Antibody Fv variants against a Nisaea Hpt domain-containing protein

The target was an Hpt domain-containing protein from Nisaea: MTDGDLRQAFLALRDEFLEICRGRIGVIERNWSEITSGSDDAKNPEALEFVKREAHTIAGTSGTYGYADVSKSAKELEVLCIRLMDQGVSDMDDAQKEELAAAVTSLLEESTRMFADPEIGTVPF

The starting Fv, numbered sequentially along each chain, was: VH: QVQLVQSGAEVKKPGASVKVSCKAFGYTFTSYLIHWVRQAPGQGLEWVGWIDPKSGYTRYAQKFQGRVTMTRDTSISTAYMELSRLRSDDTAVYYCARQDLTWIYPYFDYWGQGTMVTVSS VL: DIQMTQSPSSVSASVGDRVTIACQASQSISNYLNWYQQRPGKAPQLLIYKASTLHSGVPSRFSGSGSGTDFTLTINSLQPEDFATYYCQQLYLLPATFGGGTKLEIK

Here is the predicted structure of the unmutated complex.
């Protein structure tokens, strides 16, 4: 197996990761929209759980393909979600809502940069 | 009010360089990619490249690699495209357009008014 | 590079007509297809994104459909302001590529 073969296999896995990751970010966008709409605060704990789960997976997988900023933003969002859920999601104040908005926005920006040019990641080959 | 305002028309000789500016108003400059797209007279649209205003990172279409340089000045919310070693087939209107980084689906929602660059001997 | 083929290259139509414009990608682009309208002497303007979603402020007489490789823009009940050139665009993979354009002219 040549170095060219290894690079092709790695890029194929990266492209699969990117396709799956688009879906994960979509879940975060939808659940964040539900939280910000304020249509049913009783559903906010469930929505935040979806955001946390997707952020956890993105944080754990994106670094493999050299997307350090995505991984960092996802980890920060996950940690924040855990803290807010432990506190009680109905107990978020306005400052915490702003902090959550900033963390979601950071992940969306970094993910969109990644999708705009997958080559901004680091490929070891 | 979101707006992209470009520098005025340029007339250049073959072999010269041109630098076009695109000043952004009414939004957070560093939250949007700036793309450059050109249109030769009577022709379609051709992507030149993009710049990320936050980092300064760029990507160029292969046919422009080595002749185009995209920069920005975040203090005045302005992006620049410089094209060197101009030839007659570089005659076109050059547009800047933005892409929202806080939204994962890519589209160009606002465009500059365009800058006509004419290259004639 | 992904090639985008638009047809027809031009259409003559009257106010009130229904017009259909086709766009075909050289490989699957899922729903990563945008439509732009360009009036003479003006910059392009976003019309439709995600194949079928109207951009804010776009009249409901515009609609888009398709996925994969085959996409359609439909204008119902043509208005005088609709006489322009229409471009499809993929932004699924770099480089971003556009169709050759469809010029819609008044008859």
């Amino acid at each position: 197996m040549t170095d060219g073969d290894l690079r092709q296999a790695f890029l194929a896995l990266r492209d699969e990761f990117l396709e799956i990751c688009r879906g994960r970010i979509g879940v975060i966008e939808r659940n964040w929209s539900e939280i910000t709409s304020g249509s049913d605060d009783a559903k906010n704990p469930e929505a935040l759980e979806f955001v946390k789960r997707e952020a956890h997976t993105i944080a754990g997988t994106s670094g493999t393909y050299g997307y350090a900023d995505v991984s960092k933003s996802a980890k920060e969002l996950e940690v924040l979600c855990i803290r807010l859920m432990d506190q009680g999601v109905s107990d978020m104040d306005d400052a915490q809502k702003e902090e959550l908005a900033a963390a979601v926005t950071s992940l969306l920006e970094e993910s969109t940069r990644m999708f705009a040019d997958p080559e901004i990641g680091t490929v070891p080959f | 009010q979101v707006q992209l305002v470009q520098s005025g028309a340029e007339v250049k000789k073959p072999g010269a360089s041109v630098k076009v500016s695109c000043k952004a108003f009414g939004y957070t400059f560093t939250s949007y990619l700036i793309h450059w797209v050109r249109q030769a007279p009577g022709q379609g649209l051709e992507w030149v490249g993009w710049i990320d205003p936050k980092s300064g990172y760029t990507r160029y279409a292969q046919k422009f690699q080595g002749r185009v340089t995209m920069t920005r000045d975040t203090s005045i919310s302005t992006a620049y495209m410089e094209l060197s070693r101009l030839r007659s087939d570089d005659t076109a209107v050059y547009y800047c357009a933005r892409q929202d980084l806080t939204w994962i689906y890519p589209y160009f929602d606002y465009w500059g008014q365009g800058t006509m660059v004419t290259v004639s001997s | 590079d992904i090639q985008m083929t638009q047809s027809p290259s031009s259409v003559s139509a009257s106010v009130g007509d229904r017009v259909t414009i086709a766009c075909q990608a050289s490989q699957s682009i899922s729903n990563y297809l945008n439509w732009y309208q360009q009036r003479p002497g003006k910059a392009p303007q976003l019309l439709i994104y995600k194949a079928s979603t109207l951009h804010s402020g776009v009249p409901s007489r515009f609609s888009g459909s398709g996925s994969g490789t085959d996409f359609t823009l439909t204008i119902n009940s043509l208005q005088p302001e609709d006489f322009a050139t229409y471009y499809c665009q993929q932004l699924y993979l770099l480089p971003a590529t556009f169709g050759g354009g469809t010029k819609l002219e008044i008859k």

All structures and all changes in binding were computed, and none was checked by experiment.

Round 1. VH S31D and VH Y57R were made together. S31, in CDR-H1, had grazed target E109, and Y57, in CDR-H2, had rested on target I120. The pair scored below the starting design, which remained the incumbent. No reliable pose emerged. An aspartate near E109 may have been repelled, but the two effects could not be separated.

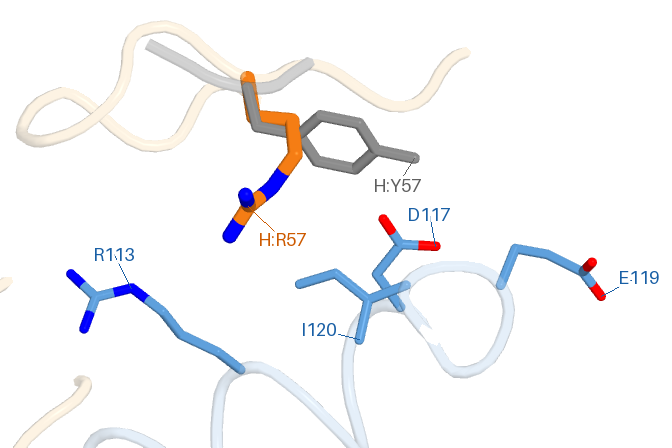
VH Y57R is shown near target R113, D117, E119 and I120, with the old side chain gray, the new one orange and target residues blue. In every panel, a dashed line is a polar contact in that particular model; the discussion ignores those that don't recur across predictions.

Round 2. VH S31P, beside target E109, was paired with VH I104V in CDR-H3. I104 had packed against target I25, E29 and F115, its backbone hydrogen-bonding to E29. Binding was predicted to be weaker. The variant could not be placed with confidence; valine may have covered the hydrophobic patch less fully, or proline may have distorted CDR-H1.

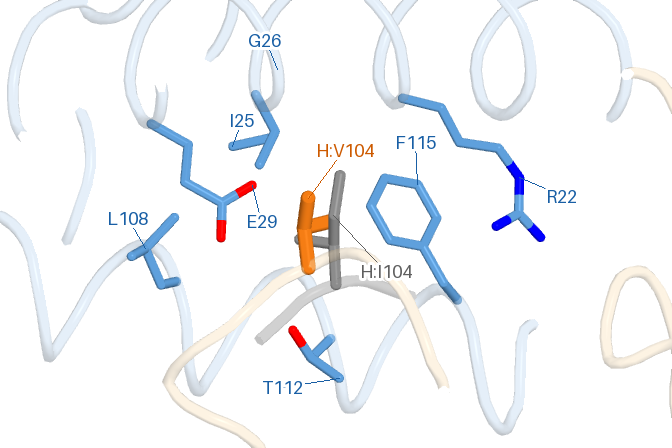
VH I104V is shown with target R22, I25, G26, E29, L108, T112 and F115.

Round 3. The mutations were VH D52N and VH L101P. D52 had formed a salt bridge with target R113, while L101 had lain across target E109, T112 and R113 and made a backbone hydrogen bond to T112. The variant came out far behind in the prediction, with no dependable pose. Asparagine lacks the charge, and proline lacks both leucine's reach and a backbone NH, so either could have loosened the hold around R113.

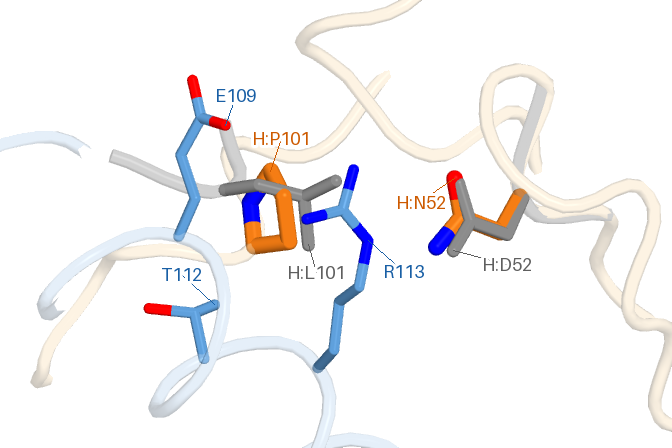
VH L101P and D52N are overlaid on the earlier design's pose, with target E109, T112 and R113.

Round 4. VH L101P, again at target E109, T112 and R113, was combined with VL Y32V. Y32, in CDR-L1, had leaned on target R22 and hydrogen-bonded to it. This scored far below the incumbent. The binding geometry was uncertain, though a second large drop cast suspicion on the shared proline.

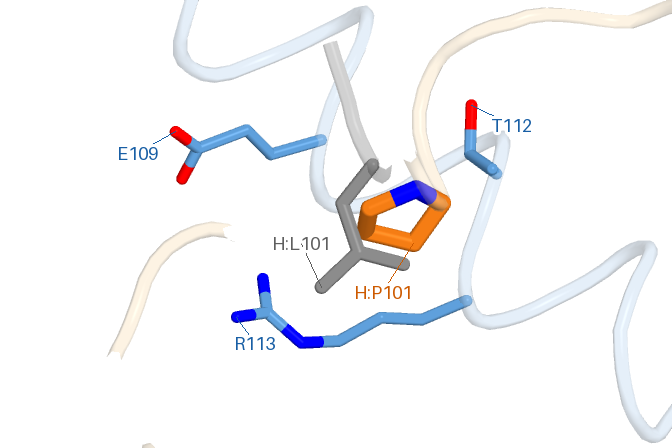
VH L101P is laid onto the earlier design's pose beside target E109, T112 and R113.

Round 5. VH K54D and VH T102R replaced a lysine close to the like-charged target R113 and a threonine lying against target E109. Together they were predicted to be deleterious. Both new charges looked complementary to their neighbors, and without a trustworthy pose the loss went unexplained.

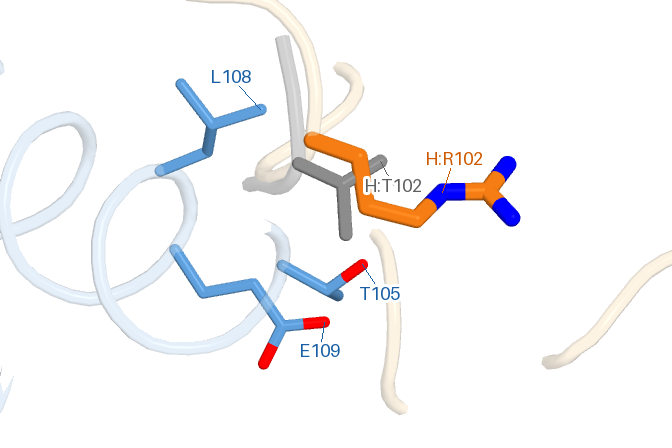
VH T102R is shown with target T105, L108 and E109.

Round 6. VH L101P was tried with VL Y32N, removing the leucine that spanned target E109, T112 and R113 and the tyrosine on target R22. The variant was predicted to bind far more weakly and had no settled pose. L101P had now fared similarly with three different partner mutations, suggesting that proline suited this part of CDR-H3 poorly.

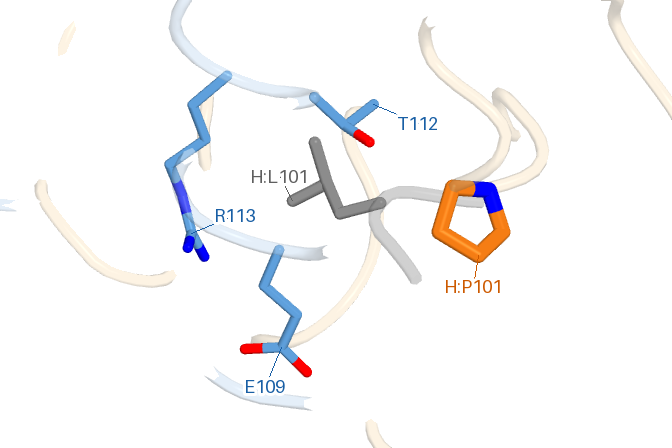
VH L101P is superposed on the earlier design's pose, with target E109, T112 and R113.

Round 7. VH D52H and VH I104P changed the salt-bridge partner of target R113 and the residue covering target I25, E29 and F115. The result scored far below the incumbent, still the starting design. No convincing complex was obtained. Histidine probably could not replace the negative charge, and proline may have disrupted both the packing and the backbone bond to E29.

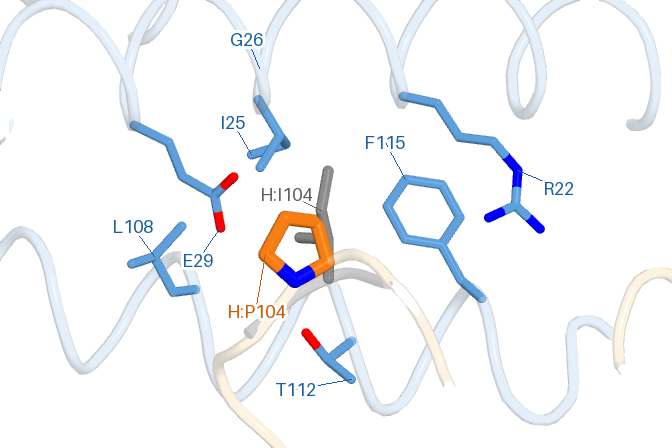
VH I104P is overlaid on the earlier design's pose, with target R22, I25, G26, E29, L108, T112 and F115.

Round 8. VL Y32N was paired with VL L94P. Y32 had engaged target R22, and L94, in CDR-L3, had sat against target A116 and D117. The pair came out far ahead in the prediction and became the incumbent. N32 made no lasting target contact, P94 met target A116 and P118, and VH T102 gained packing against target T105. Proline may have steadied CDR-L3 against this small nonpolar surface, although neither mutation was tested alone.

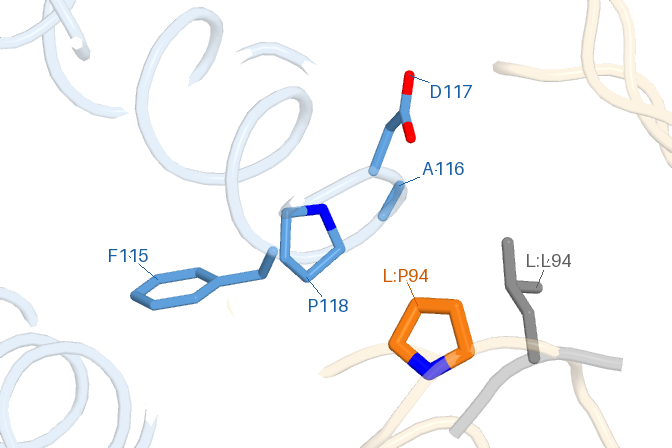
VL L94P is shown with target F115, A116, D117 and P118.

Round 9. VH D52R and VH L101I altered the aspartate paired with target R113 and the leucine on target E109, T112 and R113. They were predicted to be strongly deleterious, and the pose was unresolved. Arginine would be expected to repel R113, while isoleucine, which branches nearer the backbone, may have fitted the helix less well than leucine.

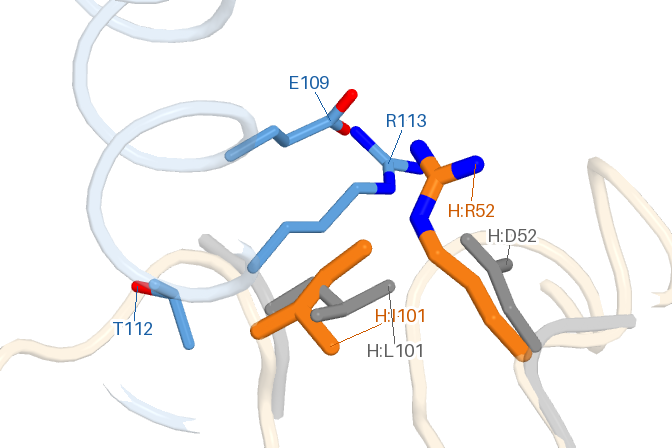
VH L101I and D52R are laid onto the earlier design's pose, with target E109, T112 and R113.

Round 10. VH Y57R was combined with VH W103S. In the incumbent, Y57 had only brushed target D117, while W103 had contacted target E29 and made a backbone hydrogen bond to target T112. The variant was predicted to bind more tightly, and both mutations were kept. R57 packed against target I120; S103 lost the E29 contact but retained the backbone bond. The indole therefore seemed dispensable, and arginine may have suited the acidic surroundings of D117. Y57R had also appeared in round 1, so the partner mutation or the background evidently mattered.

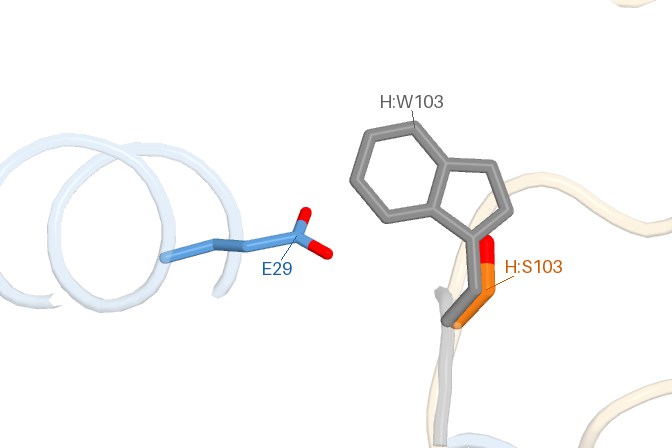
VH W103S is shown with target E29.

Round 11. VH D52Y and VH D100S removed two aspartates, the first salt-bridged to target R113 and the second in marginal contact with target T112. This came out far behind the incumbent in the prediction, with no reliable placement. Every replacement of D52 had accompanied a large loss, pointing to its charge as important, though a second mutation was always present.

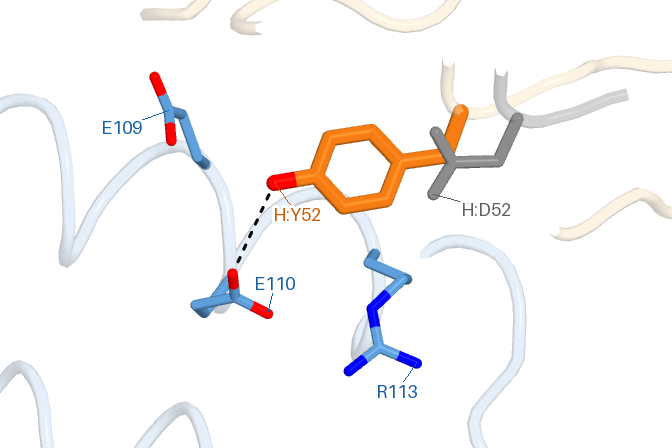
VH D52Y is shown with target E109, E110 and R113.

Round 12. The mutations were VH S31T and VL P94G. S31 by now hydrogen-bonded to target E109, and P94 lay against target A116 and P118. The variant scored below the incumbent. T31 only skimmed E109, G94 formed a backbone-to-backbone hydrogen bond with target F115, and VL L93 picked up contact with P118. These gains apparently did not offset losing the proline's packing and rigidity, the serine's hydrogen bond, or both.

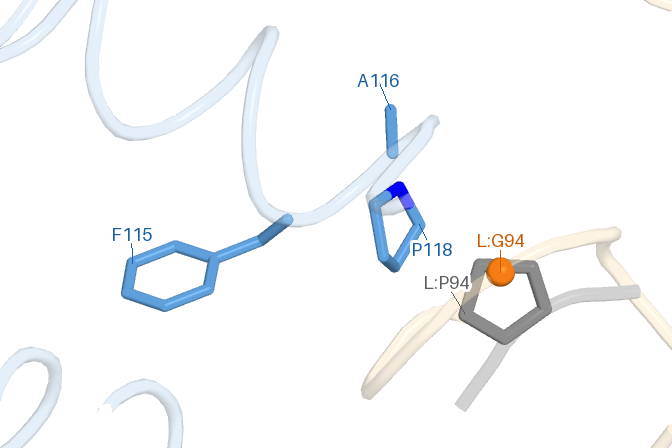
VL P94G is shown with target F115, A116 and P118.

Round 13. VH T102W and VH I104M changed CDR-H3 where T102 had touched target E109 and I104 had covered target I25 and F115. Predicted binding was much weaker. W102 lay on target T105 instead, and M104 contacted target R22, I25 and G26 but left F115. The hydrogen bonds from VH S31 to E109 and from the VH S103 backbone to target T112 disappeared. The bulky ring and longer methionine may have shifted the loop out of its seat.

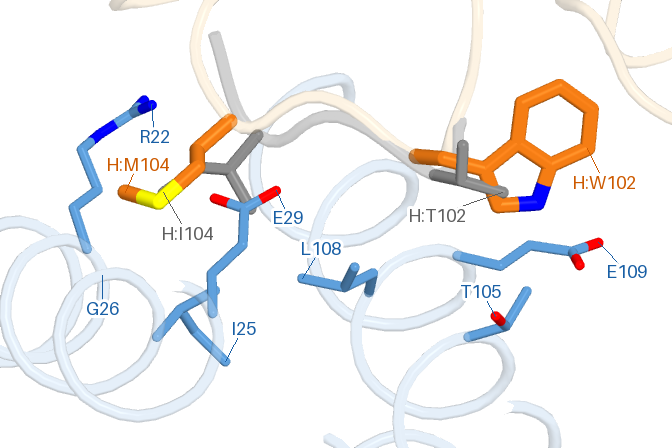
VH I104M and T102W are shown with target R22, I25, G26, E29, T105, L108 and E109.

Round 14. VH S55R was made with VH T102R. S55, in CDR-H2, had lacked any persistent target contact, and T102 had rested on target E109. The pair was predicted to be beneficial and became the incumbent. R55 formed salt bridges with target D69 and E110 and packed against target R113 despite their like charge. R102 stretched across target T105 and E109. VH S31 lost its hydrogen bond to E109, and VH D52 lost its packing on R113 but kept the salt bridge. Long, positive side chains on this acidic surface probably outweighed those losses. T102R had been in the lower-scoring pair of round 5, so it could not be credited alone.

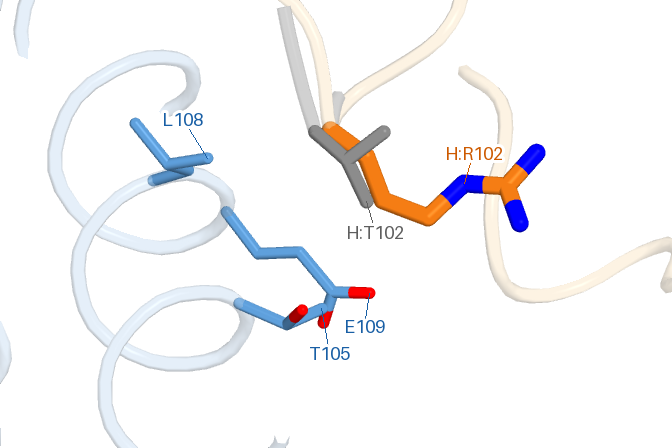
VH T102R is shown beside target T105, L108 and E109.

Round 15. VH Q99V and VH I104R replaced a glutamine that just reached target T112 and the isoleucine on target I25 and F115. The variant came out behind in the prediction. V99 made no stable contact. R104 packed against target I25, G26 and E29 and formed a salt bridge with E29, but it left F115 and approached the like-charged target R30. VL P94 also lost contact with target P118. The salt bridge seemingly did not repay the repulsion and lost hydrophobic packing, though Q99V may have contributed.

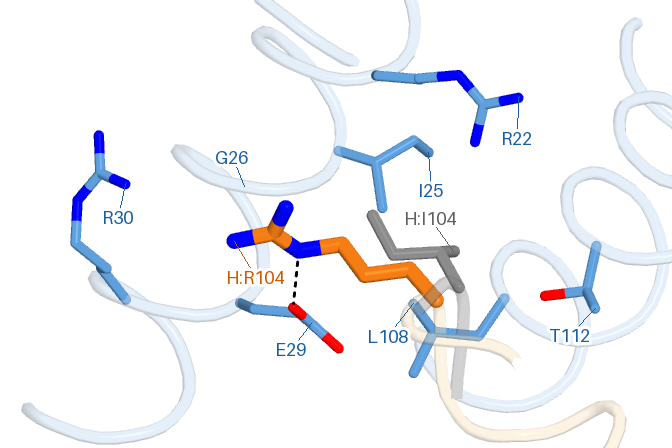
VH I104R is shown with target R22, I25, G26, E29, R30, L108 and T112.

The best design was the incumbent from round 14, carrying VH S55R, Y57R, T102R and W103S with VL Y32N and L94P. It scored far above the start and had a confidently modelled interface. Its sequence was: VH: QVQLVQSGAEVKKPGASVKVSCKAFGYTFTSYLIHWVRQAPGQGLEWVGWIDPKRGRTRYAQKFQGRVTMTRDTSISTAYMELSRLRSDDTAVYYCARQDLRSIYPYFDYWGQGTMVTVSS VL: DIQMTQSPSSVSASVGDRVTIACQASQSISNNLNWYQQRPGKAPQLLIYKASTLHSGVPSRFSGSGSGTDFTLTINSLQPEDFATYYCQQLYLPPATFGGGTKLEIK

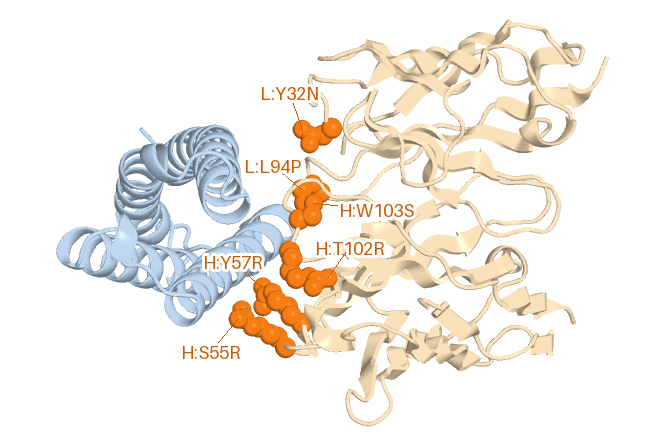
The whole final complex is shown with the target pale blue, the binder pale orange and side chains that differ from the start as orange spheres.

The predictions favored a binder that held the target's helices through CDR-H3, with leucine at VH 101 across target E109, T112 and R113, and isoleucine at VH 104 on target I25 and F115. The backbones of VH 101 and 103 hydrogen-bonded to T112, and serine sufficed at 103. In CDR-H2 they favored aspartate at VH 52 facing R113, with arginines toward the surrounding acids: VH R55 to target D69 and E110, and VH R57 and R59 to target D117. VH R102 covered target T105 and E109, and VH W50 lay on target A116 and D117. On the light chain, VL P94 fitted target A116 and P118, while VL Y92 engaged target R22.

The predictions disfavored variants that removed the charge at VH 52, replaced VH L101 or I104, or put tryptophan at VH 102 or glycine at VL 94. Because mutations always came in pairs, each of these preferences remained an inference, best supported at VH 52, 101 and 104, where several substitutions pointed the same way.